# Reading a minibinder interface with an AraC effector-binding domain

The starting design is an 84-residue minibinder with three helices and a C-terminal loop. It lays its third helix against the target, an AraC effector-binding domain-containing protein from Paenibacillus.

Target sequence: MEIRFERWPSWRIAYIRRRGPYGAGNIQTMEALKGWARAHKLLHHSTAILGIAQDNPDITPPEHCRYDAGIILPDADSDEGRLLSKEIPMPWDDHIHQGKLAEGEYLVCKIKHTAEHIEQAWKRIFQAVEHHGYRMDHKPVIERYSEDLVSEGYCELCVPVSG

Starting design: NEDEEILRELKEAQERIREIMENPESEEDLEEFRRRWRRIVRRAEANPNLSEEARRLFKRLRIQMWFLVLYYAIFKNGIFDFLV

This is the structural model for those sequences.
């Protein structure tokens, strides 16, 4: 299992936010986002889909925990981004928000989507952070997917770091 | 004295977190540790005289606990069914 360092720029995202206990309800939120994205032809093979647990469940009451299901949008200044703005004028649906994912540094682990491999990935990422002198940053851990990645049986765990 | 006791407890928590991350435990064992951790947090936040070593360790462990709790809430309990 290989862990990569990545530096992310600030990205525009479209997302749906669920408030409530983290768990199975996140599935409905993600399916709603994918349905919207598919209806507007935003969900291509390589489109990055993000699961973001915005809150620390250890200090935030379950009913206030925020889970964002989102996709990375093209840069607003690109040809693709300008075309998108014409095809999906603002404001979007009441449930769909536009936001920015702040730039940052991440350790990214590509993992086979099984309980065993996910458990191993968490062990290895924790060890890598300690071993290489990285510090986990005070930002959400992100699950990253694409249709291509899922078709191969994988997902990515992205751990924010600073160094 | 209390600030030395808090530092010792933080070091014990640090080792416990490492153990749990290397060999994930039942949700019941994690919850027992989380209760102890929350008590340490309250004492550390209430103590204006923490050494710089204790403050740095406390800050780091709060982030690691966030990571650990997310692991159990999102990954260990099978929340990954929301694939593309």
């Amino acid at each position: 299992m290989e862990i990569r360092f990545e530096r992310w720029p600030s990205w525009r995202i479209a997302y749906i936010r669920r408030r409530g206990p983290y768990g199975a309800g996140n599935i409905q939120t993600m399916e709603a986002l994918k349905g919207w994205a598919r209806a507007h032809k935003l969900l291509h093979h390589s489109t990055a889909i993000l699961g973001i647990a915005q809150d620390n469940p250890d200090i935030t009451p379950p009913e206030h925990c925020r889970y964002d299901a989102g996709i990375i949008l093209p840069d607003a200044d690109s040809d693709e981004g300008r075309l998108l703005s014409k095809e999906i004028p603002m404001p979007w649906d009441d449930h769909i928000h536009q936001g920015k994912l702040a730039e940052g540094e991440y350790l990214v682990c590509k993992i086979k989507h099984t309980a065993e491999h996910i458990e191993q990935a968490w062990k290895r990422i924790f060890q890598a952070v300690e071993h290489h002198g990285y510090r986990m940053d005070h930002k959400p851990v992100i699950e990253r997917y694409s249709e291509d990645l899922v078709s191969e049986g994988y997902c990515e765990l992205c751990v924010p770091v600073s160094g | 004295n209390e600030d030395e006791e808090i530092l010792r407890e933080l070091k014990e928590a640090q080792e416990r977190i490492r153990e749990i991350m290397e060999n994930p435990e039942s949700e019941e064992d994690l919850e027992e540790f989380r209760r102890r951790w929350r008590r340490i947090v309250r004492r550390a936040e209430a103590n204006p005289n923490l050494s710089e070593e204790a403050r740095r360790l406390f800050k780091r462990l709060r982030i690691q606990m966030w990571f650990l709790v997310l692991y159990y809430a999102i990954f260990k309990n099978g929340i990954f069914d929301f694939l593309v």

On helix 3, the binder's Trp66 rests between target loops and hydrogen-bonds to the backbone of target Asp55. Binder Phe67, Tyr71 and Phe75 gather around target Trp122. Helix 1 leans on target Phe126, while arginines on helix 2 form salt bridges with target Asp58. All structures and outcomes here are computed predictions, untested by experiment.

Each variant is built from and compared with the reference, the best design so far.

## Q64R

Q64R is predicted to bind worse than the starting design. Binder Gln64 lies against target Phe126 and hydrogen-bonds to Glu130. Arginine could in principle pair with that glutamate, but the variant has no reliable pose to explain the result.

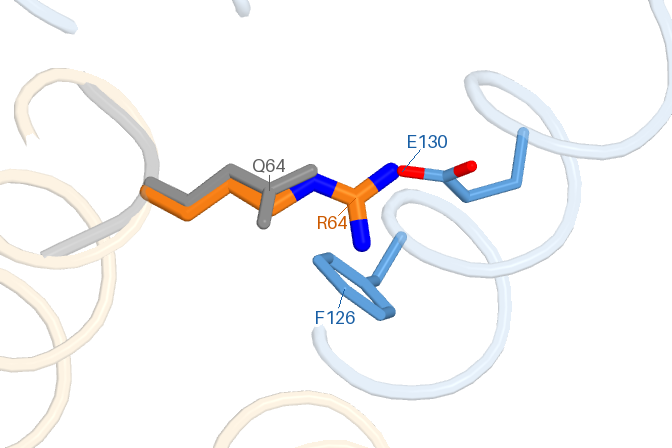
Q64R laid onto the earlier pose, with the old side chain gray, the new one orange, and target Phe126 and Glu130 blue. The close-ups each come from a single predicted structure, whose polar contacts are dashed; the text goes by what most predictions agree on, which may be fewer bonds.

## F75Y

F75Y is expected to enhance affinity greatly. The ring stays against target Trp122, trades its contact with Ile118 for Glu143, and hydrogen-bonds to that glutamate. The added hydroxyl plausibly satisfies the carboxylate while preserving aromatic packing. At target Asp58, binder Trp37 gains a hydrogen bond as Arg38 loses its salt bridge. This variant becomes the reference.

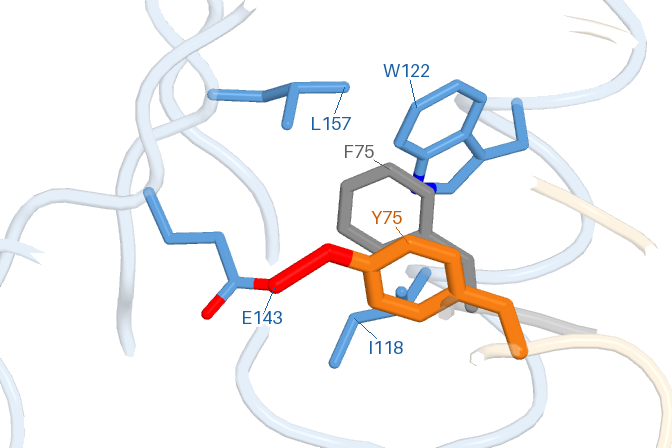
F75Y with target Ile118, Trp122, Glu143 and Leu157.

## R34D + I63Y + A73G

R34D + I63Y + A73G is far less likely to bind, by the model. The binder adopts a different pose, with Tyr63 reaching target Trp122 and Phe126. Binder residue 34 loses its salt bridge to target Asp58, which an aspartate would tend to repel. Glycine may also loosen helix 3, but the effects cannot be separated.

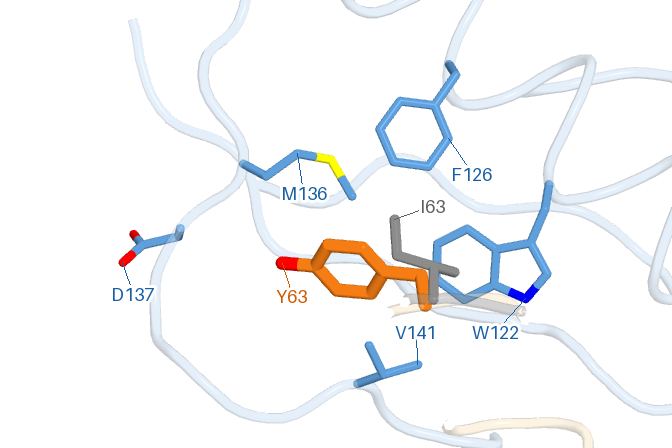
I63Y, with the old binder laid onto the new pose, near target Trp122, Phe126 and Met136.

## F82Y

F82Y is predicted to be neutral. In the binder's terminal loop, Phe82 touches target Glu143, Tyr145 and Cys155, whereas tyrosine finds no lasting partner. That packing seems dispensable, and the reference stays unchanged.

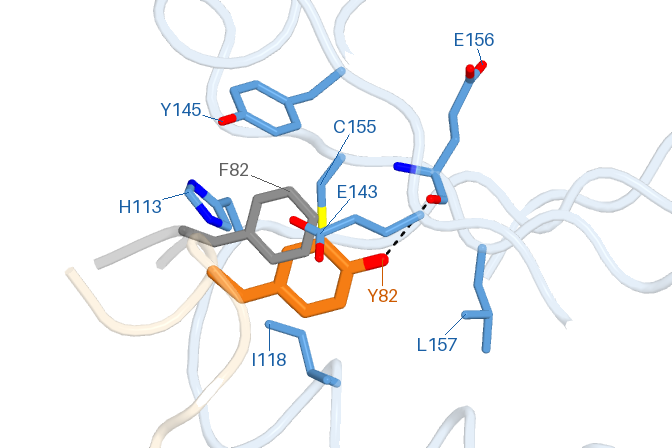
F82Y with target Glu143, Tyr145 and Cys155.

## E22M

The E22M variant is expected to be a much weaker binder. Glu22, on binder helix 1, hydrogen-bonds to target Gln127, a role methionine fills poorly. With the variant's placement uncertain, however, the cause remains unclear.

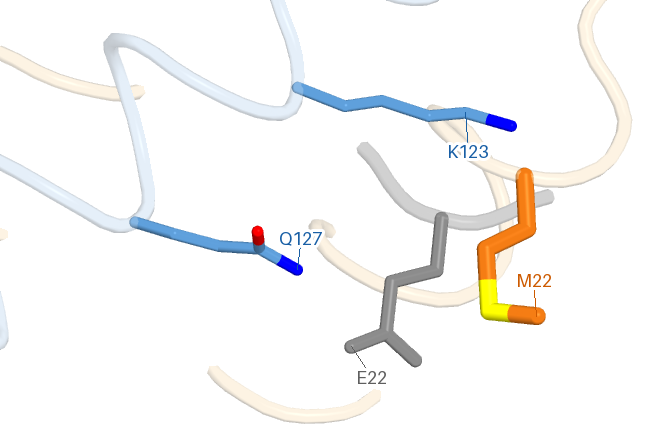
E22M beside target Lys123 and Gln127.

## V69M + A73P + Y75M

V69M + A73P + Y75M is predicted to be strongly deleterious. The binder sits differently, and its Met75 keeps neither the tyrosine's packing against target Trp122 nor the bond to Glu143. Proline, lacking a backbone NH, may also distort helix 3.

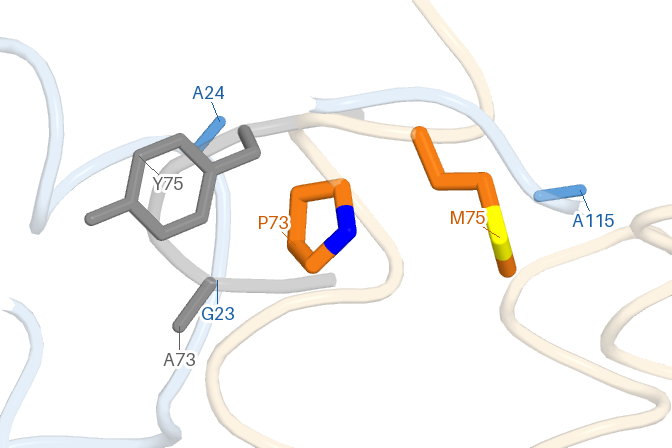
Y75M and A73P, with the old binder laid onto the new pose, near target Gly23, Ala24 and Ala115.

## E22W + W37D + R60N

By the model, E22W + W37D + R60N is much less likely to bind. The original side chains make polar links to target Gln127, Asp58 and Glu130, respectively. Disturbing an attachment on every helix could be costly, though no trustworthy pose emerges to show it.

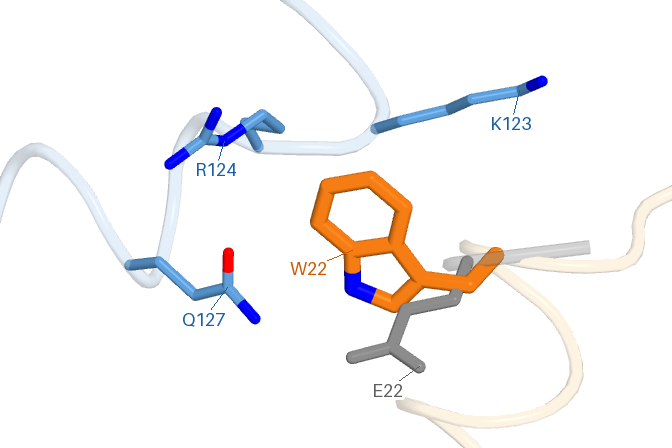
E22W laid onto the earlier pose, with target Lys123, Arg124 and Gln127.

## E22M + D81S + F82Y

E22M + D81S + F82Y is predicted to bind far better and becomes the reference. Binder Met22 lies against target Gln127, and its backbone hydrogen-bonds to Lys123. The binder's Ser81 and Tyr82 hold no persistent contacts, so the packing of Asp81 against target Ile27 disappears. Binder Tyr75 gains target Leu157, and binder Phe67 exchanges target Phe126 for Pro160.

Alone, E22M is predicted to be very harmful and F82Y neutral. This suggests that context matters, but D81S is never tried alone, and the contacts do not clearly explain the gain.

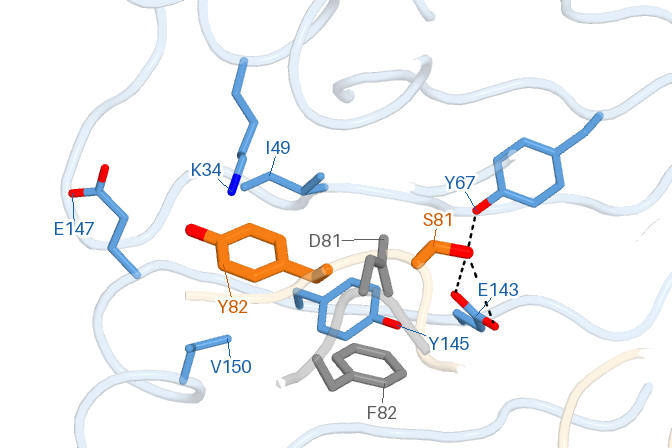
D81S and F82Y with target Lys34, Glu143 and Tyr145.

## I63P

I63P is expected to leave affinity about the same, and it is not kept. Like isoleucine, the binder's proline touches target Met136, Asp137 and His138. Proline usually strains a helix, but this site appears to tolerate it, with some reshuffling of contacts elsewhere.

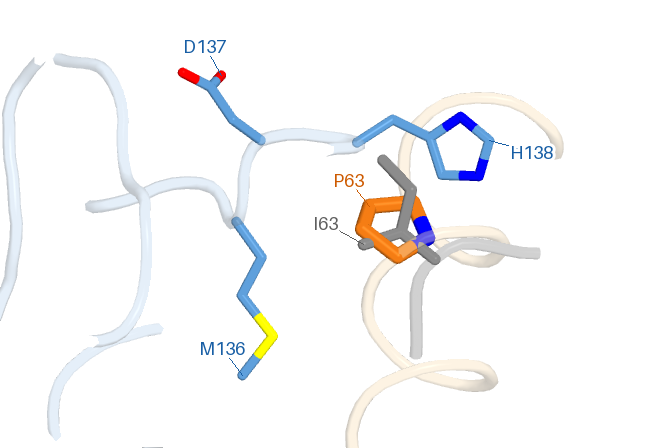
I63P against target Met136, Asp137 and His138.

## K59D + I63P + W66F

Together, K59D + I63P + W66F are expected to reduce affinity. Binder Asp59 only grazes target Arg135, and binder Pro63 keeps the isoleucine's neighbours. Phe66 preserves the binder's packing against the loops but has no ring NH to donate to target Asp55, a loss that may contribute.

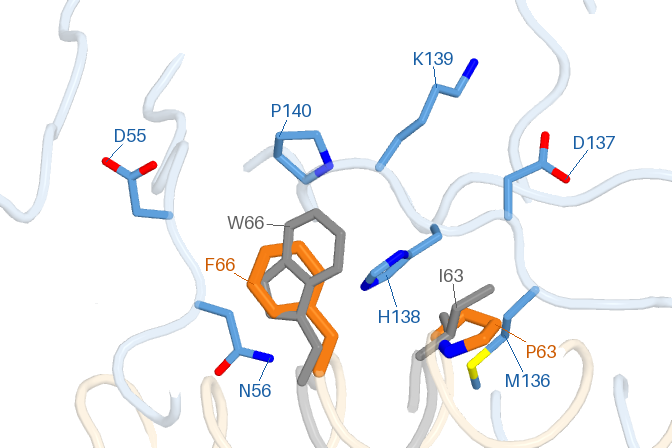
W66F and I63P with target Asp55, Asn56, Met136 and His138.

## R18I + R34S + Y82I

R18I + R34S + Y82I is predicted to bind far worse. In the reference, binder Arg18 and Arg34 form salt bridges with target Glu130 and Asp58. Removing these charges is a plausible cause, although the variant cannot be placed with confidence.

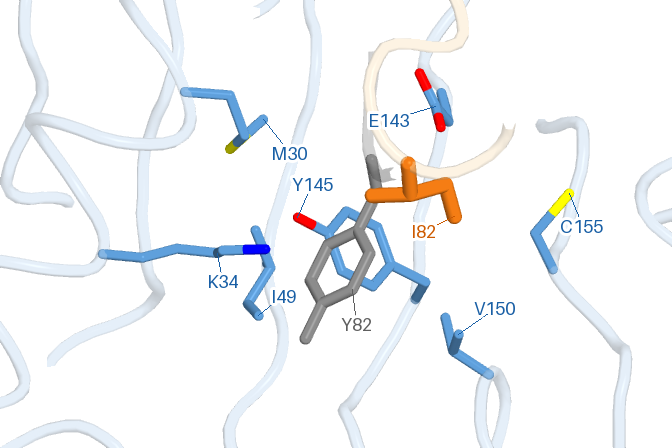
Y82I with target Met30, Lys34 and Tyr145.

## W66T + I79Y + S81L

A much weaker binder is expected from W66T + I79Y + S81L. The binder's small Thr66 reaches only target Asn56, giving up most of the tryptophan's footprint. Binder Tyr79 keeps the isoleucine's partners, and Leu81 adds packing that includes target Met30 and Tyr145. Those extra contacts apparently fail to offset the losses.

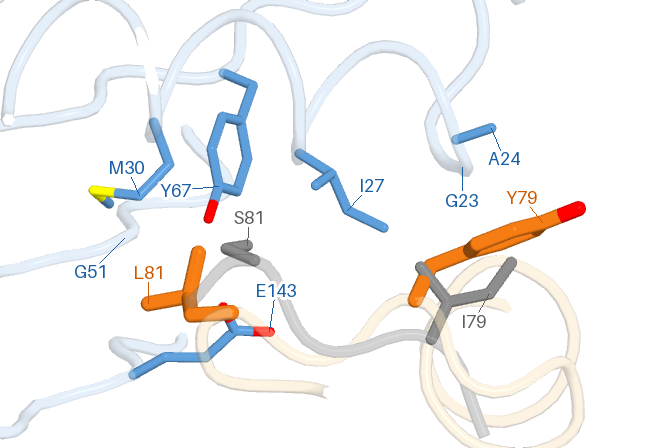
S81L and I79Y with target Gly23, Ala24, Met30 and Glu143.

## M21N + F67L + Y75R

M21N + F67L + Y75R is predicted to be deleterious. The pose shifts, though binder Asn21 still meets target Phe126 and binder Leu67 still meets target Trp122. The binder's Arg75 forms no stable contact, even with target Glu143, suggesting that opposite charge alone cannot stand in for the tyrosine.

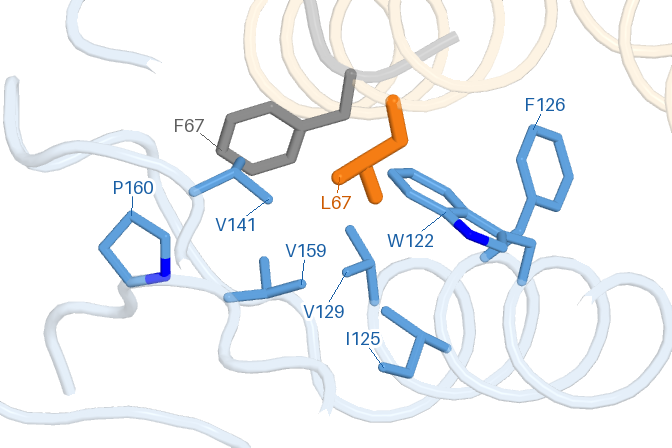
F67L among target Trp122, Val141, Val159 and Pro160.

## W66F

On its own, W66F is expected to reduce affinity sharply. The smaller ring touches target Asn56 and Pro57 but loses the Asp55 hydrogen bond and the packing along His138 to Pro140. Tryptophan's breadth and NH probably both help it span these loops. The earlier combination containing W66F retains that packing, which may explain its milder predicted loss.

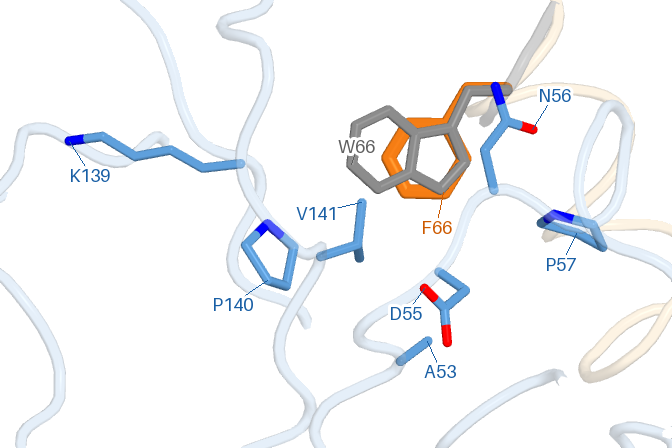
W66F with target Asp55, Asn56, Pro57 and Pro140.

## P24G + V69Y + I74V

The model makes P24G + V69Y + I74V far less likely to bind. Binder Val69 fits against target Pro57 and Asp58, while tyrosine meets only Asp58, and the hydrogen bonds to that residue from binder Arg34 and Trp37 vanish. Crowding is one possible reason. Binder Gly24 gives up only glancing contacts, and Val74 still touches target Tyr22.

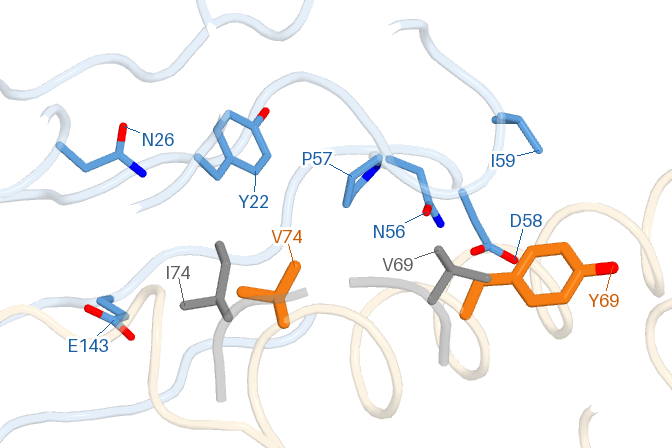
V69Y and I74V with target Tyr22, Pro57 and Asp58.

## R34K + Q64K + F67H

R34K + Q64K + F67H is predicted to bind much worse. The new lysines form salt bridges with target Asp58 and Glu130, yet binder Lys34 lacks the arginine's bond to the target backbone. Binder His67 loses target Trp122 and puts a polar ring among hydrophobic neighbours. Either loss could outweigh the charge pairing.

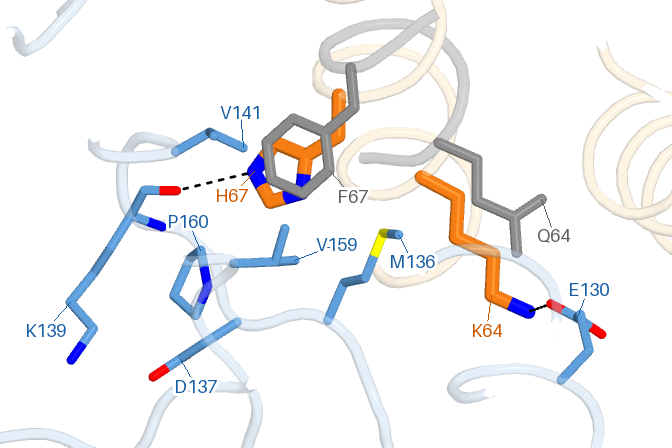
F67H and Q64K with target Glu130, Met136, Val141 and Pro160.

## R60F + W66M + L83Q

R60F + W66M + L83Q is predicted to be neutral, so the reference stands. Binder Met66 retains only target Asn56. However, binder Phe60 removes a positive charge near target Arg135 and settles against Val129, Glu130 and Gly133, while the backbone of binder Gln83 bonds to target Lys34. These gains may compensate for the missing tryptophan.

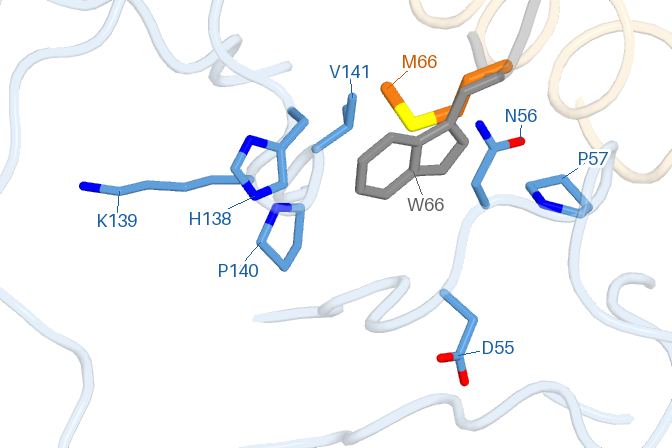
W66M with target Asp55, Asn56, His138 and Pro140.

## The final design

The best design carries E22M + F75Y + D81S + F82Y. It is predicted to bind far better than the start, with a confidently modelled interface.

Final sequence: NEDEEILRELKEAQERIREIMMNPESEEDLEEFRRRWRRIVRRAEANPNLSEEARRLFKRLRIQMWFLVLYYAIYKNGIFSYLV

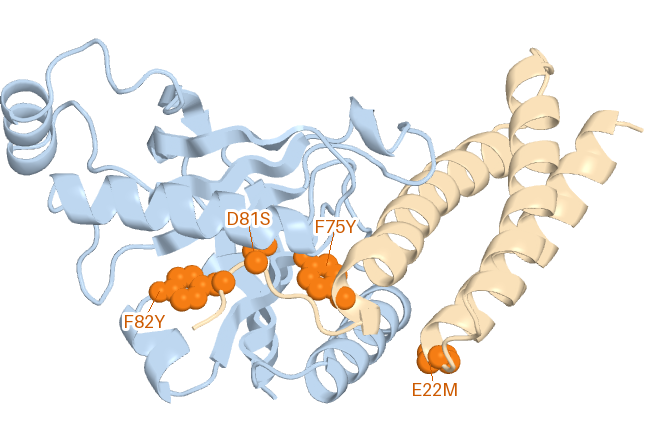
The final complex, with the target pale blue, the binder pale orange and side chains that differ from the start as orange spheres.

## What this target wants from a binder

The predictions favor an aromatic face on binder helix 3. The clearest preference is tyrosine at 75, which packs against target Trp122 and hydrogen-bonds to Glu143. Tryptophan is favored at binder position 66, spanning the target loops around Asp55 and His138, though methionine is tolerated alongside other replacements. Evidence from combined replacements also supports keeping the binder's hydrophobic Phe67 and compact Val69.

Around this core, the favored design holds target Asp58 with binder Arg34 and Trp37, and target Glu130 with binder Arg18. Glutamine is preferred to arginine at binder position 64. The binder's Met22, Ser81 and Tyr82 are best treated as a set.

The predictions disfavor variants that strip the arginine salt bridges, add bulk beside target Pro57, or give up the central aromatic side chains without compensation. Proline is tolerated at binder position 63, whereas proline or glycine at 73 appears only in combinations predicted to bind far worse.